Redesigning a minibinder against phosphoribosylpyrophosphate synthetase

The surface this binder covers runs from the start of a helix, across nonpolar side chains on neighbouring strands, to a rim of acidic residues. It belongs to phosphoribosylpyrophosphate synthetase from Flavobacteriales, possibly just one domain of it. The structures and binding outcomes described here are all computed, and none is measured.

Target sequence: MNTEEPINEPINYDTVTEAMEDLRKKGYDAQFTYEEEAGCLICKSPIMQLSPEHFRIDHVYRFEGITDPGDSMILYAVSSTDNKTKGTVLNAYGVDSDPRVSKLMAQLKPRH

Starting binder, 63 residues: SLEKILRIARIFSKRFEKFVKKKIKEGGGISEEEIIKALSNFQNFDDNTFIIILKILKRRLKQ

Here is the predicted structure of the unmutated complex.
Amino acid sequence: MNTEEPINEPINYDTVTEAMEDLRKKGYDAQFTYEEEAGCLICKSPIMQLSPEHFRIDHVYRFEGITDPGDSMILYAVSSTDNKTKGTVLNAYGVDSDPRVSKLMAQLKPRH
Amino acid sequence: SLEKILRIARIFSKRFEKFVKKKIKEGGGISEEEIIKALSNFQNFDDNTFIIILKILKRRLKQ
Repeated sequence: MNTEEPINEPINYDTVTEAMEDLRKKGYDAQFTYEEEAGCLICKSPIMQLSPEHFRIDHVYRFEGITDPGDSMILYAVSSTDNKTKGTVLNAYGVDSDPRVSKLMAQLKPRH
Repeated sequence: SLEKILRIARIFSKRFEKFVKKKIKEGGGISEEEIIKALSNFQNFDDNTFIIILKILKRRLKQ
């Protein structure tokens, strides 16, 4: 039986849903949505807030359209500093981007 | 326009891309309701993913 720790293998996904499925298998099963009333990113199952001080960005995946950069999406894999919660944040690029999501994600630091 | 929707489908989901390609071959348009039903049938999306992709697709549908 092969037991190997991946060291720094970037994984390229063709589509957003492929990335999300693989991330769920790796424990990233919370999904955070910007909630306008709360002014923050919230997961609904279980109910929790993505607090920038207590979460780090583990991975960033960019999905770019071939002929129109406005068709691009970005997917963040995040985890809490206490290692109890792992999840994802999806946002668009360009005209469909939610700048409130981008601003919140900019407050998070890379995991190290 | 279906061609604009196809561009998004290519980076979002292979199953959705196949669905959109089929609609293009059939020569008809696609309604918002058909998009919602197709996406719901392909995966158990959470509310977050569904809201984001629908927002993008609705914008492209009007174009």

Each round makes replacements in the template, meaning the best binder so far.

1. Isoleucine 11 to threonine and phenylalanine 12 to asparagine alter the binder's first helix. Ile11 rests on target Phe63, Ser72 and Met73, and Phe12 on target Val16, Thr17 and Met73. Computed binding falls sharply, leaving no reliable pose. Small polar side chains probably cover this nonpolar patch poorly, though the two effects cannot be separated.

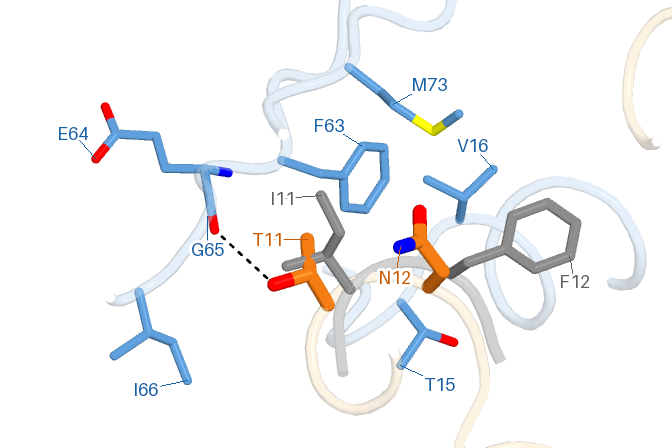
Isoleucine 11 to threonine and phenylalanine 12 to asparagine, with old side chains gray, new ones orange, and target residues including Val16, Phe63 and Met73 blue. Dashes in these pictures mark polar contacts in a single prediction; only those that persist from model to model count as bonds in the text.

2. Serine 13 to threonine changes a loop residue lying against target Thr17. Computed binding goes down. The binder's placement is uncertain, but a branched side chain may fit this turn badly.

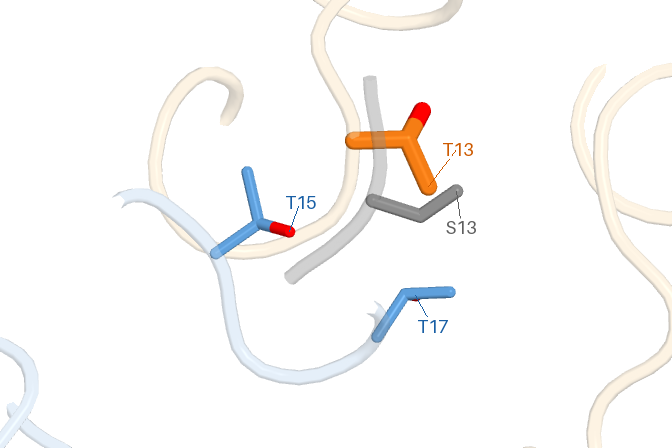
Serine 13 to threonine, beside target Thr15 and Thr17.

3. This round combines serine 13 to threonine, isoleucine 52 to asparagine and arginine 59 to tyrosine. Ser13 touches target Thr17. In the fourth helix, Ile52 meets target Leu90, while Arg59 touches target Val95 and pairs with its neighbour Asp96. The drop in computed binding is large, and no dependable pose emerges. Losing nonpolar packing, a salt bridge or both plausibly adds to the threonine's cost.

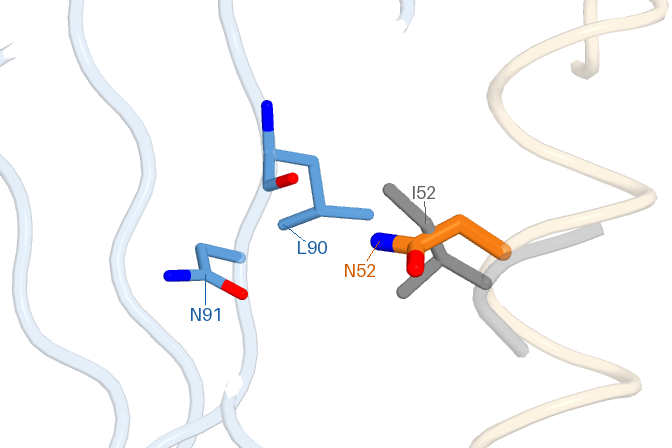
Isoleucine 52 to asparagine, overlaid on the earlier design's pose, near target Leu90 and Asn91.

4. Isoleucine 56 to valine shortens a fourth-helix side chain that contacts target Met73, Ala92 and Asp96. Computed binding declines. Valine may not reach far enough, although the pose is too uncertain to show it.

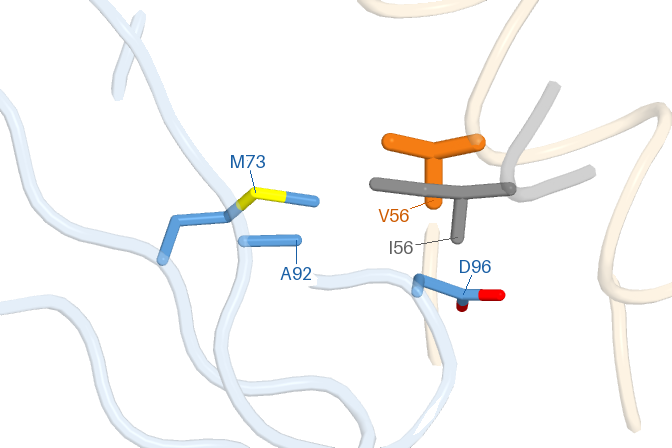
Isoleucine 56 to valine, with target Met73, Ala92 and Asp96.

5. Phenylalanine 12 to asparagine is paired with threonine 49 to valine. Phe12 covers target Val16, Thr17 and Met73, while Thr49 touches target Met20 and hydrogen-bonds to target Gln31. Computed binding goes down steeply, with no clear docking position. Loss of the ring or of the hydroxyl could be responsible.

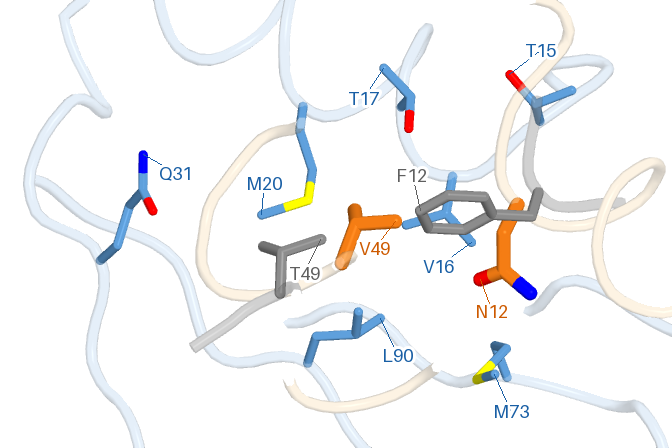
Phenylalanine 12 to asparagine and threonine 49 to valine, near target Val16, Met20, Gln31 and Met73.

6. Isoleucine 11 to leucine and isoleucine 56 to valine change residues that both lean on target Met73. The pair lowers computed binding and gives no trustworthy pose. Valine alone has a similar effect, so this says little about leucine.

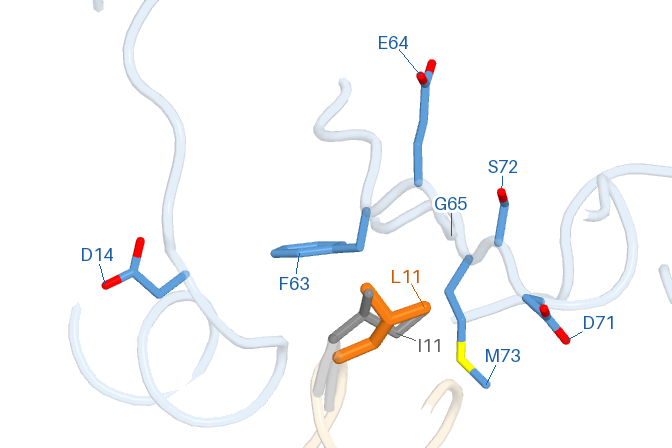
Isoleucine 11 to leucine, near target Phe63, Ser72 and Met73.

7. Phenylalanine 12 to histidine exchanges the ring lying over target Val16, Thr17 and Met73. Computed binding is much lower, and the new contacts cannot be assigned. A ring alone is apparently insufficient, presumably because this patch prefers something larger and less polar than histidine.

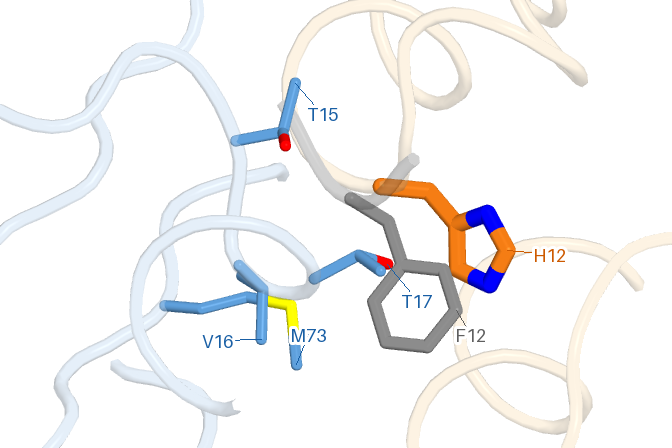
Phenylalanine 12 to histidine, with target Val16, Thr17 and Met73.

8. Lysine 14 to asparagine comes with glutamine 43 to serine. Lys14, on the second helix, forms salt bridges with target Asp14 and Glu18, and Gln43 reaches target Thr17 from a loop. Computed binding goes down and the pose is unresolved. Lost charge pairing is a likely cause, but neither replacement is tested alone.

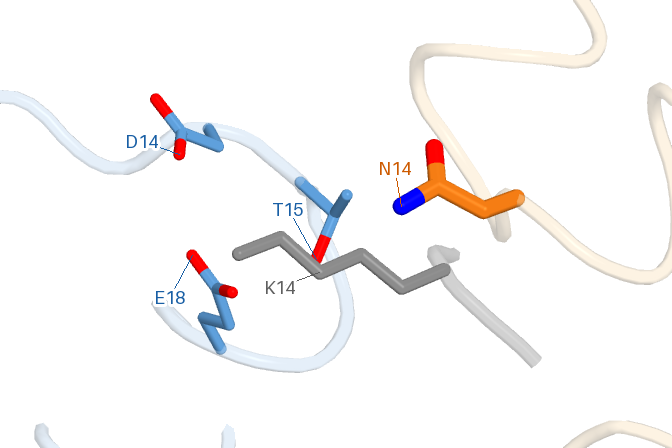
Lysine 14 to asparagine, beside target Asp14 and Glu18.

9. Serine 13 to aspartate returns to the loop position against target Thr17. Computed binding rises greatly, and this becomes the template. Asp13 keeps the packing and adds a hydrogen bond to that threonine. Elsewhere, binder Ile8 gains target Met73, and binder Ile56 loses target Ala92. Target Thr17 lies near a helix's amino end, where a carboxylate can accept hydrogen bonds and complement the partial positive charge, which probably explains the gain.

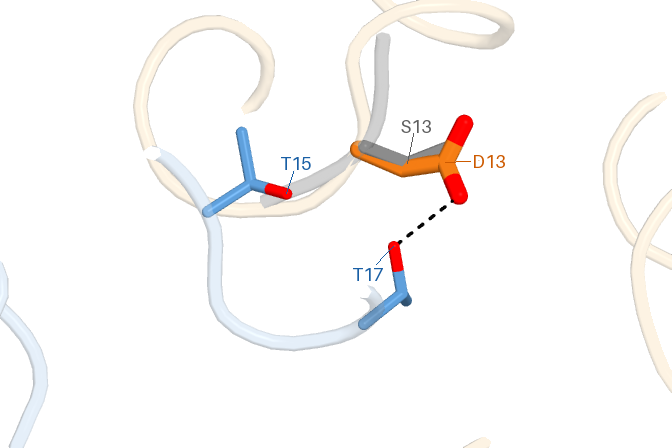
Serine 13 to aspartate, beside target Thr15 and Thr17.

10. Isoleucine 11 to leucine, asparagine 48 to glutamine and isoleucine 52 to valine come together. In the template, Ile11 touches target Phe63, Ser72 and Met73, Asn48 meets target Gln31 and Thr33, and Ile52 sits on target Leu90. Computed binding goes up, so all three are carried forward. Leu11 trades target Ser72 for Glu64 and Asp71, the hydrogen bond from position 48 moves from the backbone of target Gln31 to that of Tyr34, and Val52 adds target Asn91. Binder Arg7 also gains a salt bridge to target Asp68. The helices may seat better, but no single replacement can take the credit.

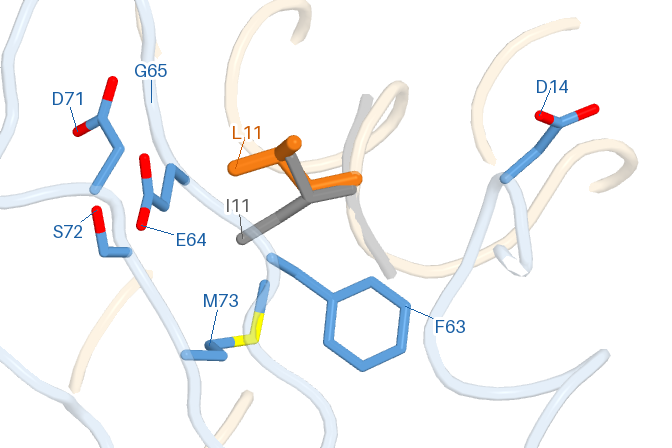
Isoleucine 11 to leucine, among target Phe63, Glu64, Asp71 and Met73.

11. Lysine 22 to arginine alters a second-helix residue with no lasting target contact. Computed binding is essentially unchanged, and the template stays. Arginine also makes no consistent contact and keeps the charge, which probably explains the indifference.

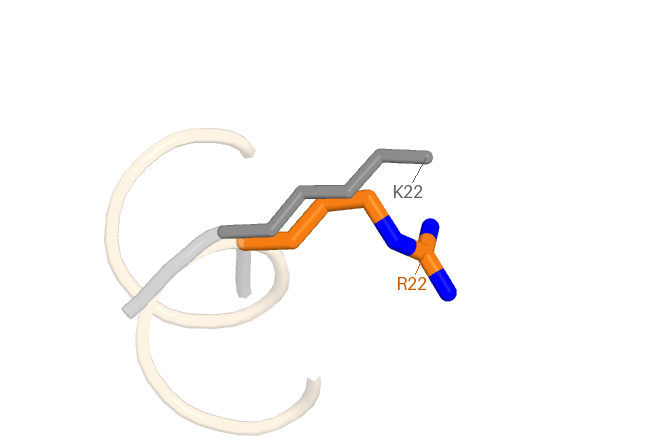
Lysine 22 to arginine, with no target residue near enough to draw.

12. Phenylalanine 12 to asparagine is now tried alone, at the contact with target Val16, Thr17 and Met73. Computed binding plunges, and the binder cannot be placed reliably. Together with the histidine result, this suggests that the large nonpolar ring is an anchor.

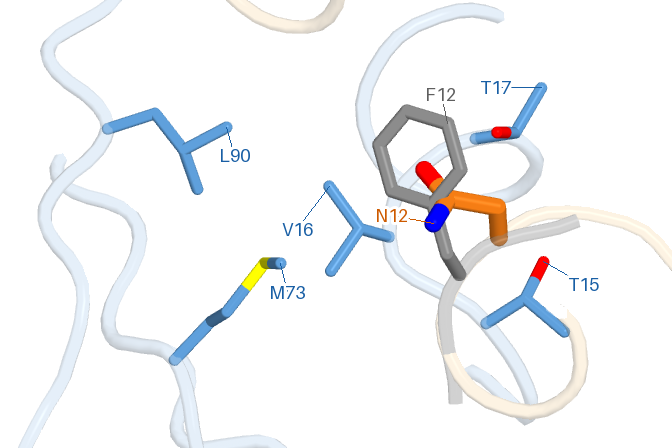
Phenylalanine 12 to asparagine, near target Val16, Thr17, Met73 and Leu90.

13. Aspartate 13 to histidine accompanies glutamine 43 to tyrosine. Asp13 hydrogen-bonds to target Thr17, whereas Gln43 only grazes target Thr17 and Arg24. A large fall in computed binding follows, without a settled pose. Removing the carboxylate is a plausible cause, though the bulky tyrosine may contribute.

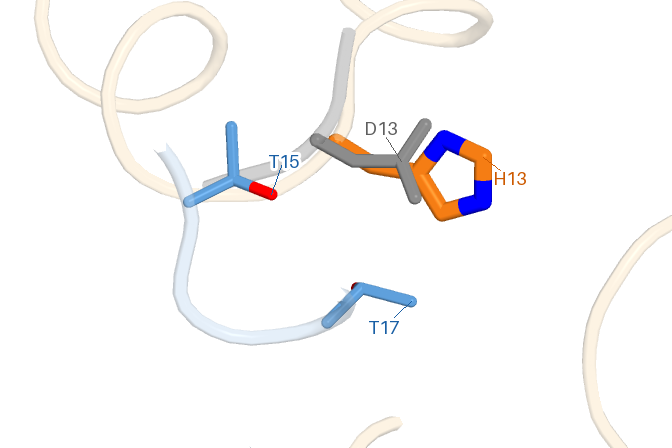
Aspartate 13 to histidine, beside target Thr15 and Thr17.

14. This round makes leucine 11 to lysine and phenylalanine 45 to aspartate. Leu11 contacts target Phe63, Glu64, Asp71 and Met73, and the loop residue Phe45 rests on target Thr17. Computed binding goes far down. Lys11 hydrogen-bonds to the backbone of target Asp71 but leaves target Met73, while Asp45 swaps its packing for a salt bridge with target Arg24. The new polar contacts apparently fail to repay the lost nonpolar cover.

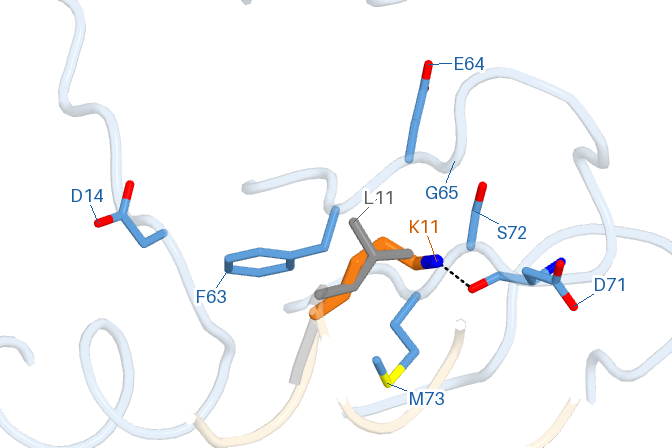
Leucine 11 to lysine, among target Phe63, Gly65, Asp71 and Met73.

15. Phenylalanine 19 to tyrosine is combined with isoleucine 56 to leucine. Phe19 has no persistent target contact, while Ile56 touches target Met73, Ala92 and Asp96. Computed binding increases, and both enter the template. Leu56 keeps the same partners and Tyr19 gains none, but binder Gln48 adds a backbone hydrogen bond with target Thr33, and binder Val52 reaches target Ala92. Leucine may let the fourth helix settle, though an indirect effect of tyrosine is possible.

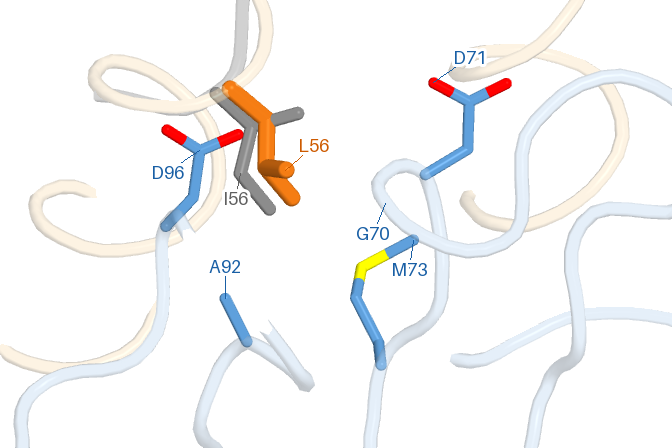
Isoleucine 56 to leucine, with target Met73, Ala92 and Asp96.

16. Leucine 11 to phenylalanine enlarges the side chain facing target Phe63, Glu64, Asp71 and Met73. Computed binding drops heavily, so leucine stays. The ring adds target Gly65 and Ser72, yet binder Arg7 loses target Thr67, its salt bridge to target Asp68 and its packing against target Asp71. The extra bulk probably disturbs the first helix's fit against this acidic stretch.

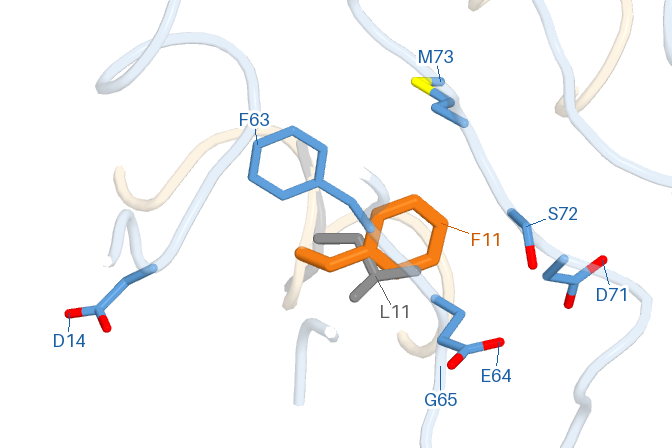
Leucine 11 to phenylalanine, among target Phe63, Gly65, Ser72 and Met73.

The best design is the template from round 15, with computed binding far above the start. It carries Leu11, Asp13, Tyr19, Gln48, Val52 and Leu56.

Final sequence: SLEKILRIARLFDKRFEKYVKKKIKEGGGISEEEIIKALSNFQNFDDQTFIVILKLLKRRLKQ

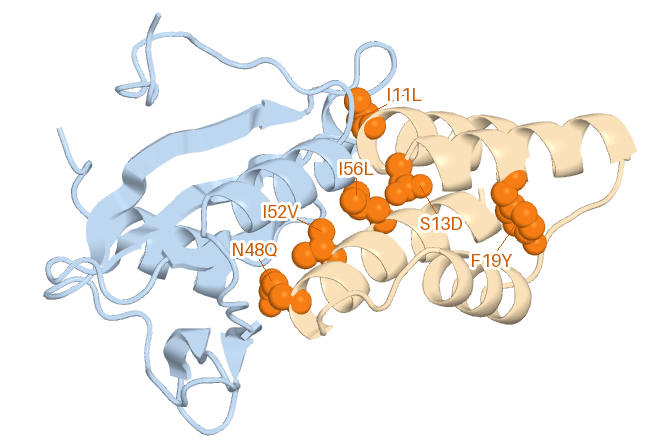
The whole final complex, with the target pale blue, the binder pale orange and side chains that differ from the start as orange spheres.

The predictions favor a binder that grips the start of the target helix at Val16 and Thr17, using backbone hydrogen bonds from binder positions 11 and 12, and covers target Met73 with nonpolar side chains. That calls for a medium aliphatic residue at 11, phenylalanine at 12 and aspartate at 13. On the fourth helix, the favored combination is Gln48 bonding to target backbone, with Val52 and Leu56 over the target strand from Leu90 to Ala92, although each arrives alongside other replacements. Around the edge, binder Arg7, Lys14, Arg59 and Arg60 pair with target acids in the model.

The predictions disfavor smaller polar residues at 12, phenylalanine at 11, threonine at 13 and valine at 56. Combinations that put polar or charged residues at 11, 45 or 52 also fare badly. Added contacts alone are a poor guide here, since they can come at the expense of existing packing or a neighbour's salt bridge.